Mutations in an antibody Fv against a ubiquitin-like domain-containing protein from Paramecium

The target was a ubiquitin-like domain-containing protein from Paramecium, and the binder was an antibody Fv whose residues are numbered sequentially along each chain (H: heavy, L: light). The structures and the effects of all mutations were computed, not measured by experiment.

Target sequence: MIIYGAFDKKFSNNRINMKPFQVDISPNSTIEELKILITLQFTNLSLEEFDILNSQGIRQREISSVQGLYQERQDVIQIFVANSSNLNAACCNLI

Starting design: VH: EVQLVESGGGLVQPGGSLRLSCAASGYTSSNDVMNWVRQAPGKGLEWMGWIGIGNGNTIYADSVKGRFTFSLDTSKSTAYLQMNSLRAEDTAVYYCARNNPLSGPEYWGQGTLVTVSS VL: DIQMTQSPSSLSASVGDRVTITCKASQNVRYFLAWYQQKPGKAPKALIYSASSLLSGVPYRFSGSGSGTDFTLTISSLQPEDFATYYCQQYYSRRYTFGQGTKVEIK

Computed backbone of the complex, before any changes:
């Protein structure tokens, strides 16, 4: 399964060349495994820095299957890399 | 089936340089990494880093960063380890090991001995 | 870096014994844990990946369990060919780390 990736417009990490990319991964793999493969392509990107968004911008849980990225009839699967929204969740747990 | 053969080991004086080769045959995946792992006499395994087969990206262990360089020659299916400024503590058997990053190192070479001695 | 600590560092056992080796990670490595067997003068041989999956050709007396930070390699009935040093290794982080090894010796 080929997944096409891009960085979300608001993603911030100046140490990374934020070019579009591709990942070949099994549909049975997890989102966490997908993230691991992404960090091999972007060696200045840590697992904790980013979340995976599906083609509709919805954050994917790390335990979810890569097969769940398939939305509708599509030739390729598109994802986006976004800054982690869980940063300091314990300190900012107001809403 | 993947087969790995290291070569280029030998005796080198402190401060010297040596290049090791890891020739690969058989199946190849663009997600795979080639690791370099060393083992000093009577000691455990020390991971030295890896190079990405499909992209050439590298990660180095702190113990070798700046002194050792990994490279690939894809036309020969060969990975290289360039070792510079060698020290006595670099005396070890050097292995290459190949893995899919989601399944760990599956294939190991036989190792090549590097002895750094005056 | 994620430190991997094996216990015990060495053990003596008889043929037929059940042997248990533990590996503790300093951080959560999920299931990205491998086990290797190494005999003197030989390259390491992979036994287990993903904490519990046996590689092809590995005898069924070997098993792996655990996830997160605590992992176990078990040999259900030790055989003469099983006297070796065993290593765990995490590959969750891009910077792989090995445990210090556990030597299994004949009593």
């Amino acid at each position: 399964m080929i997944i096409y990736g891009a960085f979300d417009k608001k993603f911030s990490n100046n140490r990374i060349n934020m070019k579009p990319f591709q990942v070949d991964i099994s549909p049975n793999s997890t989102i966490e495994e997908l993230k691991i493969l992404i960090t091999l392509q972007f060696t200045n990107l840590s697992l904790e820095e980013f979340d995976i968004l599906n083609s509709q911008g919805i954050r994917q849980r790390e335990i979810s299957s890569v097969q769940g990225l398939y939305q509708e009839r599509q030739d390729v699967i598109q994802i986006f890399v976004a800054n982690s929204s869980n940063l300091n969740a314990a300190c900012c747990n107001l809403i | 089936e993947v087969q790995l053969v290291e070569s280029g080991g030998g005796l080198v004086q402190p401060g010297g340089s040596l290049r090791l080769s890891c020739a690969a045959s058989g199946y190849t995946s663009s997600n795979d990494v080639m690791n370099w792992v060393r083992q000093a006499p009577g000691k455990g395994l020390e991971w030295m880093g890896w190079i990405g087969i499909g992209n050439g990206n590298t990660i180095y262990a702190d113990s070798v960063k700046g002194r050792f360089t990994f490279s690939l020659d894809t036309s020969k299916s060969t990975a290289y380890l360039q070792m510079n400024s060698l020290r006595a503590e670099d005396t070890a058997v050097y292995y290459c090991a190949r893995n899919n990053p989601l399944s760990g190192p599956e294939y190991w070479g036989q190792g090549t001995l590097v002895t750094v001695s005056s | 870096d994620i430190q991997m600590t094996q216990s015990p560092s060495s053990l003596s056992a008889s043929v037929g014994d059940r042997v248990t080796i533990t590996c503790k990670a300093s951080q959560n490595v999920r299931y990205f844990l491998a086990w290797y067997q190494q005999k003197p003068g030989k390259a390491p041989k992979a036994l287990i990946y993903s904490a519990s999956s046996l590689l092809s050709g590995v005898p069924y007396r070997f098993s792996g369990s655990g996830s997160g930070t605590d992992f176990t390699l078990t040999i259900s009935s030790l055989q003469p060919e099983d006297f070796a040093t065993y290593y765990c290794q995490q590959y969750y982080s891009r910077r792989y780390t090995f445990g210090q090894g556990t030597k299994v010796e004949i009593k």

The first design combined H:Pro101Gly in CDR-H3 with L:Arg94Lys in CDR-L3. Predicted affinity was lower than for the starting design, which remained the running best. H:Pro101 had packed against target Leu37 and Leu40, whereas the glycine made only slight contact there. L:Arg94 had hydrogen-bonded to the backbone of target Thr39, Phe42, Thr43 and Leu45; the lysine kept only the bonds to Thr43 and Leu45. Losing the proline's nonpolar surface and the arginine's wider hydrogen bonding probably both hurt, but their shares cannot be separated.

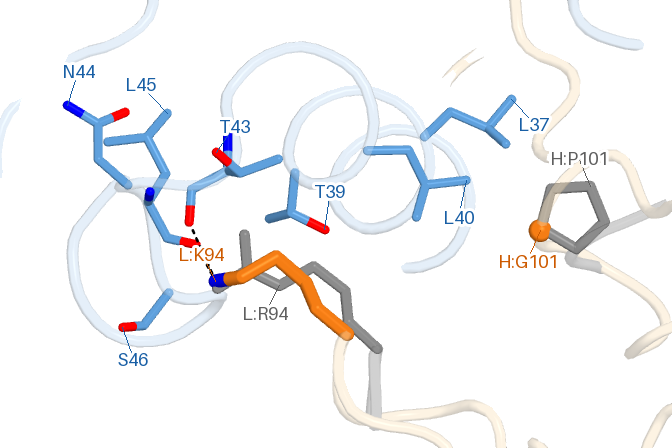
Close-up of L:Arg94Lys and H:Pro101Gly, with old side chains in gray, new ones in orange and target residues Leu37, Thr39, Leu40, Thr43, Asn44, Leu45 and Ser46 in blue. Only one of the repeated predictions is pictured each time, with dashes for its possible hydrogen bonds; the text goes by what most predictions agree on, which may be fewer bonds.

L:Tyr92Ser, in CDR-L3, was tested alone on the starting design. Its predicted affinity was much lower, and the running best did not change. The tyrosine had hydrogen-bonded to target Glu32 and packed against Ile36 and Leu47. With serine, the model no longer placed the binder confidently, so no new contacts can be read. Serine is polar but small, and the likely cost was the aromatic surface that had covered the two nonpolar target residues.

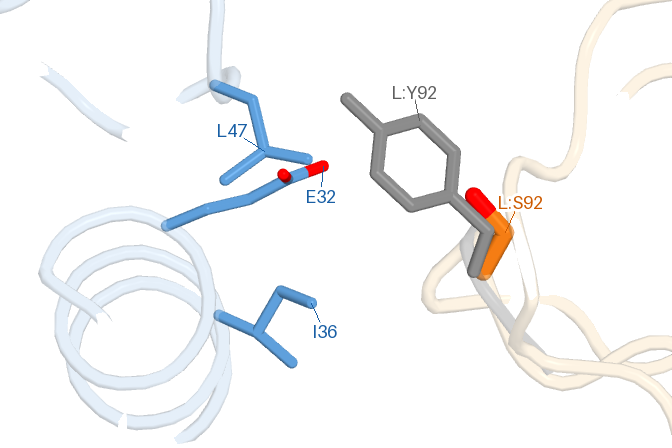
Close-up of L:Tyr92Ser with target residues Glu32, Ile36 and Leu47.

The next design paired H:Ile59Arg in CDR-H2 with L:Tyr92Leu. Compared with the starting design, still the running best, predicted affinity was much lower, and the pair was dropped. H:Ile59 had packed against target Thr43, and L:Tyr92 had made the contacts with Glu32, Ile36 and Leu47 described above. Neither new residue had a reliable modelled position. Leucine is nonpolar but cannot hydrogen-bond through its side chain, while arginine brings charge to a site that had held a nonpolar residue; either change may have contributed.

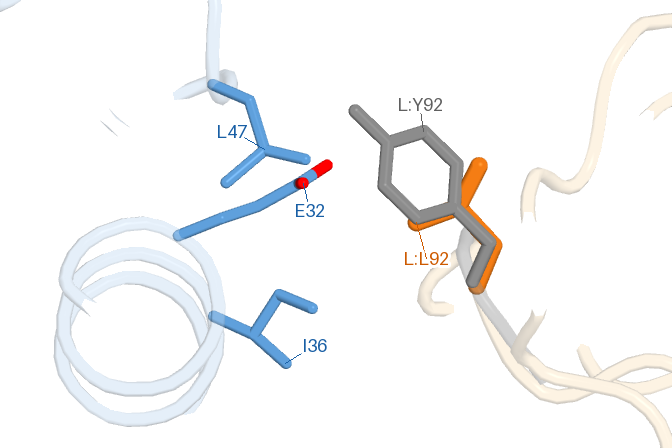
Close-up of L:Tyr92Leu with target residues Glu32, Ile36 and Leu47.

H:Ile59His then changed the same CDR-H2 position by itself. This mutation gave lower predicted affinity than the starting design, which was kept. The isoleucine's packing on target Thr43 disappeared, and the histidine made no lasting contact with the target. Elsewhere, L:Tyr31 gained a hydrogen bond to target Thr30, which evidently did not compensate. The more polar histidine seems a poorer match for this small packing site.

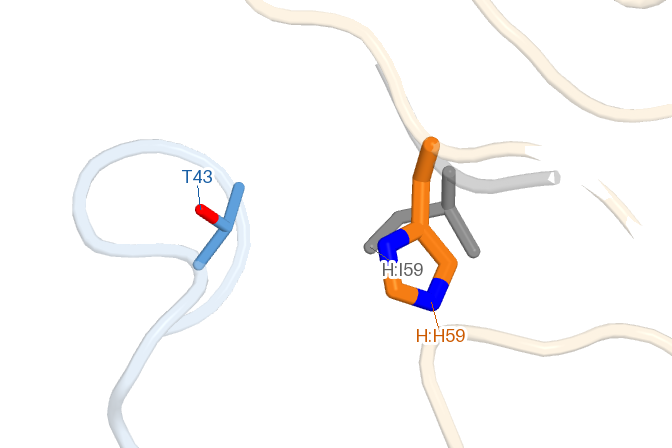
Close-up of H:Ile59His with target residue Thr43.

H:Leu102Phe in CDR-H3 was combined with L:Arg30Pro in CDR-L1. The result was much lower predicted affinity, leaving the starting design as the running best. H:Leu102 had packed against target Glu33, Ile36 and Leu37, and L:Arg30 had packed on target Glu32 and formed a salt bridge with it. The complex was no longer modelled with confidence. Proline has no charge with which to replace the salt bridge, a plausible part of the loss, although the phenylalanine may also have contributed.

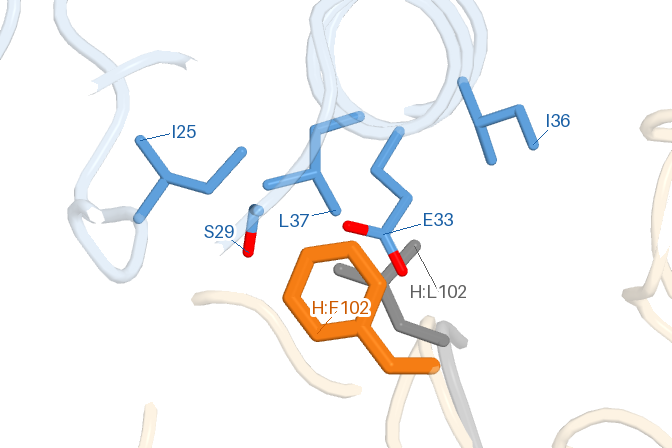
Close-up of H:Leu102Phe with target residues Ile25, Ser29, Glu33, Ile36 and Leu37.

H:Leu102Phe appeared again, this time with L:Tyr31Asn in CDR-L1. Predicted affinity was lower than for the starting design, and neither mutation was retained. Here the phenylalanine kept the leucine's packing on target Glu33, Ile36 and Leu37. The asparagine, however, made no stable contact, losing the tyrosine's hydrogen bond to Glu33. L:Phe32 also lost its packing on Glu33, and L:Arg94 lost its hydrogen bond to the Thr39 backbone and its packing on Leu40. H:Asn31 gained packing on Leu37. The smaller asparagine may simply not replace what the tyrosine provided, but the pair does not isolate its effect.

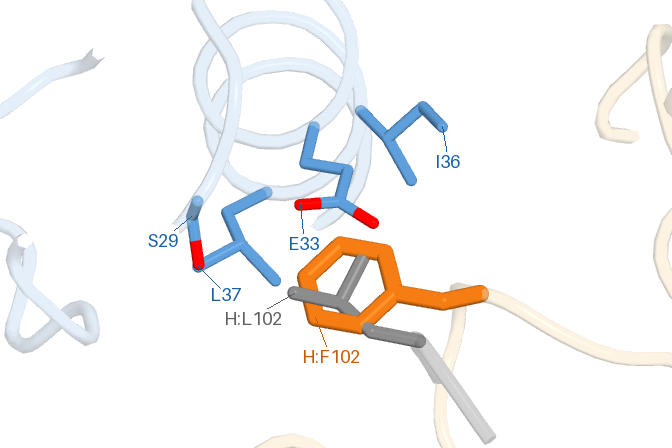
Close-up of H:Leu102Phe with target residues Ser29, Glu33, Ile36 and Leu37.

L:Tyr92Glu placed an acidic residue at the CDR-L3 position that contacts target Glu32, Ile36 and Leu47. Predicted affinity fell to much lower than that of the starting design, which stayed in place as the running best. No confident arrangement of the complex was obtained. Glutamate lacks an aromatic ring, and its negative charge would be expected to repel target Glu32.

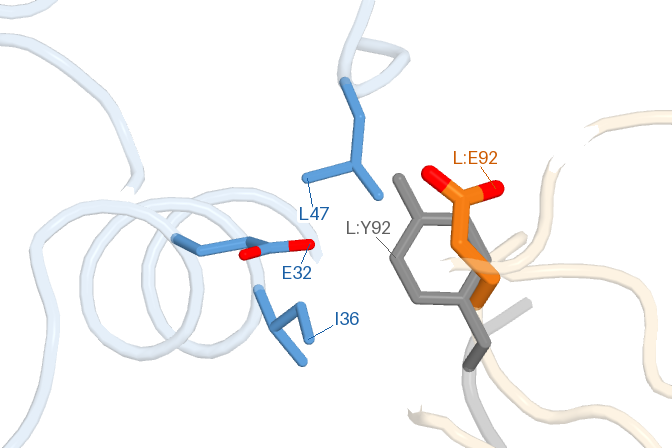
Close-up of L:Tyr92Glu with target residues Glu32, Ile36 and Leu47.

L:Arg94Thr was a single mutation in CDR-L3. It, too, had much lower predicted affinity than the starting design and was not carried forward. The arginine had hydrogen-bonded to four target backbone positions, Thr39, Phe42, Thr43 and Leu45, while packing on Thr39, Leu40 and Thr43. The threonine could not be placed with confidence. It is short and uncharged, so it probably could not replace this broad set of contacts.

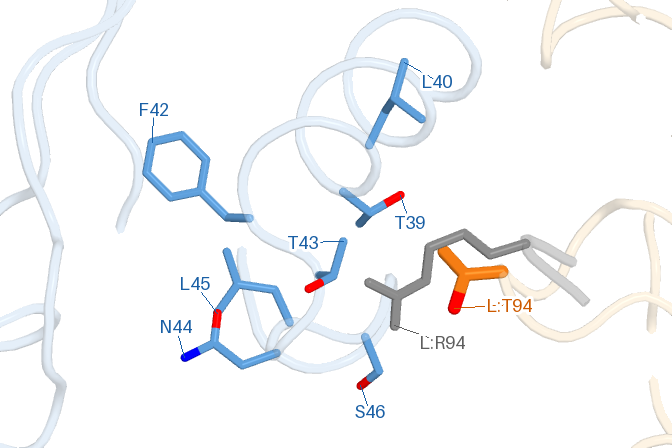
Close-up of L:Arg94Thr with target residues Thr39, Leu40, Phe42, Thr43, Asn44, Leu45 and Ser46.

L:Arg94Asn was joined to L:Arg95Pro, the neighboring position in CDR-L3. Predicted affinity was again much lower, so the starting design continued as the running best. L:Arg95 had made no steady contact with the target, unlike L:Arg94 with its several backbone hydrogen bonds. The model gave no dependable position for either replacement. Asparagine is polar but much smaller than arginine, which may explain part of the drop; the proline's share is unknown.

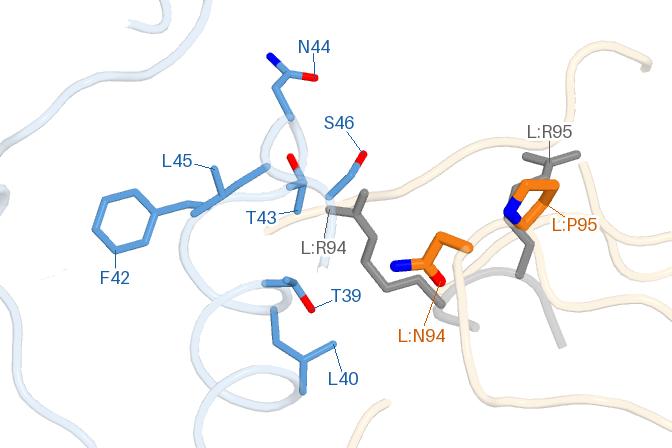
Close-up of L:Arg94Asn and L:Arg95Pro with target residues Thr39, Leu40, Phe42, Thr43, Asn44, Leu45 and Ser46.

H:Ser29Asp introduced a negative charge in CDR-H1. Predicted affinity was higher than for the starting design, and this design became the new running best. Neither the serine nor the aspartate made a steady contact with the target, and no contact changed elsewhere. The modelled interface therefore does not explain the gain.

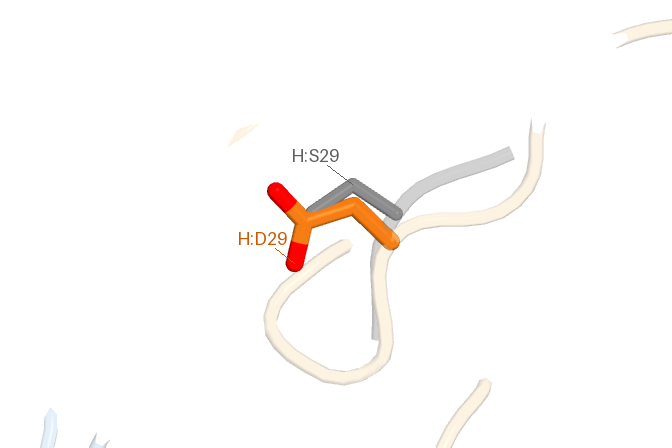
Close-up of H:Ser29Asp, with no target residue near enough to be drawn.

With H:Asp29 in place, H:Asn57Asp in CDR-H2 was combined with L:Tyr92Gly. Predicted affinity was much lower than for the running best, which was left unaltered. H:Asn57 had hydrogen-bonded to the backbone of target Leu40 and Gln41 and packed on Thr43; L:Tyr92 had hydrogen-bonded to Glu32 and packed on Glu32, Ile36 and Leu47. Confidence in the modelled complex was lost. Glycine has no side chain to supply the tyrosine's contacts, a probable contributor, while the effect of the aspartate remains unresolved.

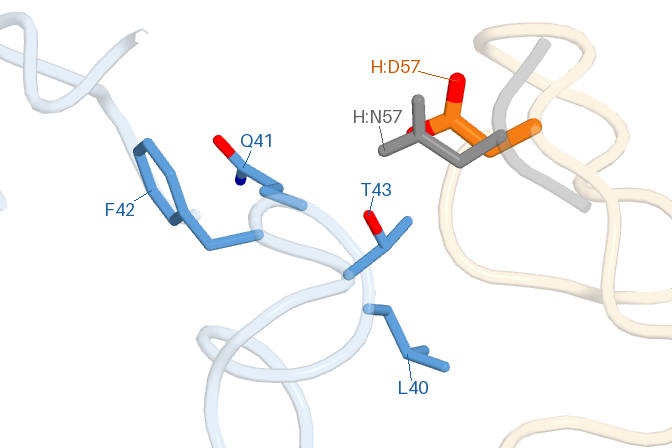
Close-up of H:Asn57Asp with target residues Leu40, Gln41, Phe42 and Thr43.

H:Asn100His and H:Pro101Met changed two adjacent CDR-H3 residues. Together they gave higher predicted affinity than the running best and were both carried forward. H:Asn100 had made no steady contact, while the histidine came into marginal contact with target Leu37. The methionine preserved the proline's packing on Leu37 and Leu40, and H:Asn31 gained packing on Leu37. Additional contact with nonpolar Leu37 may have helped, though the design does not show which mutation mattered more.

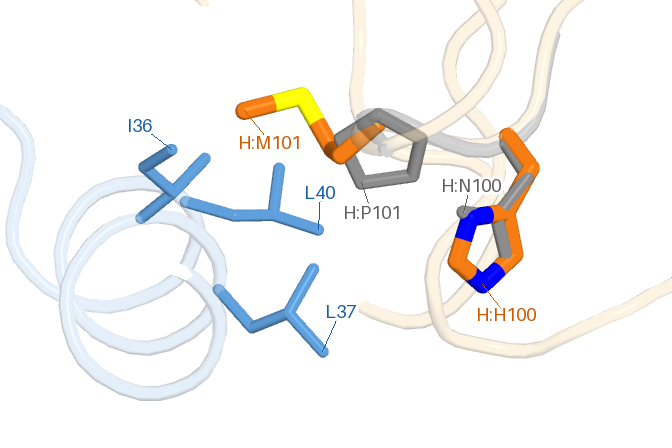
Close-up of H:Pro101Met and H:Asn100His with target residues Ile36, Leu37 and Leu40.

H:His100Ile was then paired with L:Phe32Asn in CDR-L1. Predicted affinity was much lower, and the running best kept its histidine and phenylalanine. H:His100 had only grazed target Leu37, whereas L:Phe32 had packed on Glu33 and Ile36. Neither replacement was positioned confidently. Exchanging an aromatic residue for a small polar one beside Ile36 is a likely source of loss, but the isoleucine cannot be excluded.

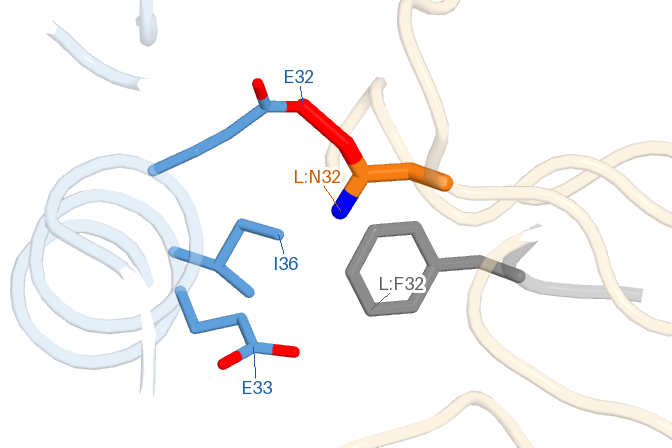
Close-up of L:Phe32Asn with target residues Glu32, Glu33 and Ile36.

L:Phe32Tyr retained an aromatic ring at that CDR-L1 position and added a hydroxyl group. Even so, predicted affinity was lower than for the running best, and the phenylalanine was kept. The tyrosine still packed on target Glu33 and Ile36 and gained a hydrogen bond to Glu32. In exchange, L:Tyr92 lost its hydrogen bond to and packing on Glu32, and L:Arg94 lost its hydrogen bond to the Thr39 backbone. The added polar group apparently cost more in neighboring contacts than it returned.

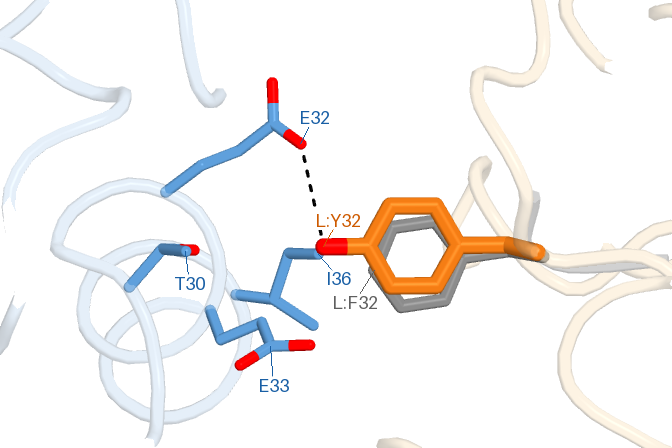
Close-up of L:Phe32Tyr with target residues Thr30, Glu32, Glu33 and Ile36.

H:Ser30Met put a larger, nonpolar side chain in CDR-H1. Predicted affinity was essentially unchanged, and the running best was retained. Both the serine and the methionine touched target Leu40 only slightly. The added nonpolar surface seems to have found little to pack against, consistent with the flat result.

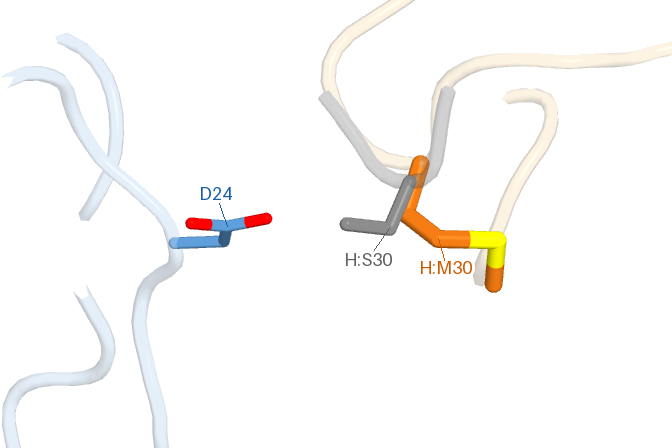
Close-up of H:Ser30Met with target residue Asp24.

H:Asn99Gly removed a side chain from CDR-H3. Predicted affinity was higher than for the running best, and the glycine was adopted. Neither residue steadily contacted the target, but neighboring H:His100 went from marginal contact to packing on target Leu37. Glycine's lack of a side chain may have let the loop settle differently, although the contacts do not prove this.

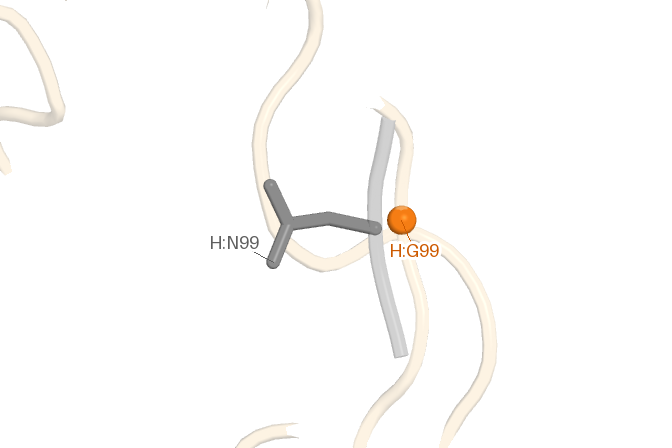
Close-up of H:Asn99Gly, with no target residue near enough to be drawn.

This last design was the overall best, carrying H:Ser29Asp, H:Asn99Gly, H:Asn100His and H:Pro101Met. Its predicted affinity was much higher than that of the starting design, and its interface was modelled with confidence.

Final design: VH: EVQLVESGGGLVQPGGSLRLSCAASGYTDSNDVMNWVRQAPGKGLEWMGWIGIGNGNTIYADSVKGRFTFSLDTSKSTAYLQMNSLRAEDTAVYYCARGHMLSGPEYWGQGTLVTVSS VL: DIQMTQSPSSLSASVGDRVTITCKASQNVRYFLAWYQQKPGKAPKALIYSASSLLSGVPYRFSGSGSGTDFTLTISSLQPEDFATYYCQQYYSRRYTFGQGTKVEIK

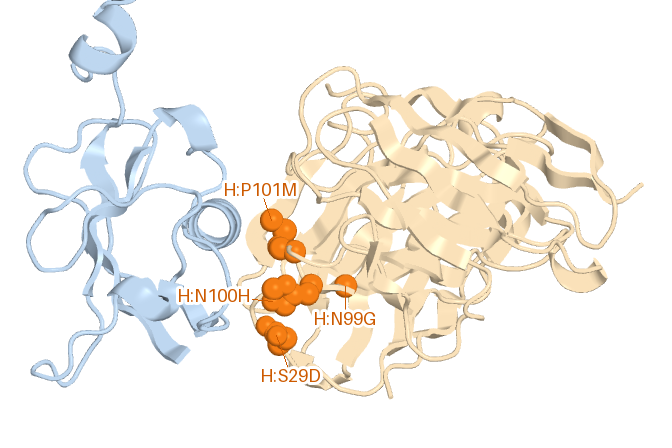
The whole final complex, with the target in pale blue, the binder in pale orange and the side chains that differ from the starting design as orange spheres.

For this target, the predictions favor a light chain that pairs aromatic and basic side chains with an acidic, partly nonpolar surface. L:Tyr92 suits Glu32, Ile36 and Leu47: serine and glutamate each failed alone in the predictions, and leucine and glycine fared badly within pairs. L:Arg94 is favored for its hydrogen bonds to the target backbone around Thr39 to Leu45; threonine alone was much worse, and lysine and asparagine did poorly in combinations. L:Phe32 is best left aromatic without a hydroxyl. L:Arg30 and L:Tyr31 contact Glu32 and Glu33, but their replacements were tested only alongside H:Leu102Phe, so their individual importance is less certain.

On the heavy chain, the predictions favor nonpolar residues at H:101 and H:102 against Leu37 and Leu40, and Ile36 and Leu37, respectively. Methionine at H:101 was tested only with H:Asn100His, and phenylalanine at H:102 only beside light-chain mutations. H:Ile59 is preferred over histidine for packing on Thr43, and H:Asn57 hydrogen-bonds to the backbone of Leu40 and Gln41, though its replacement was never isolated. Aspartate at H:29 and glycine at H:99 were favorable without steady target contacts of their own. The main things to avoid are small or acidic residues at L:92 and short, uncharged ones at L:94.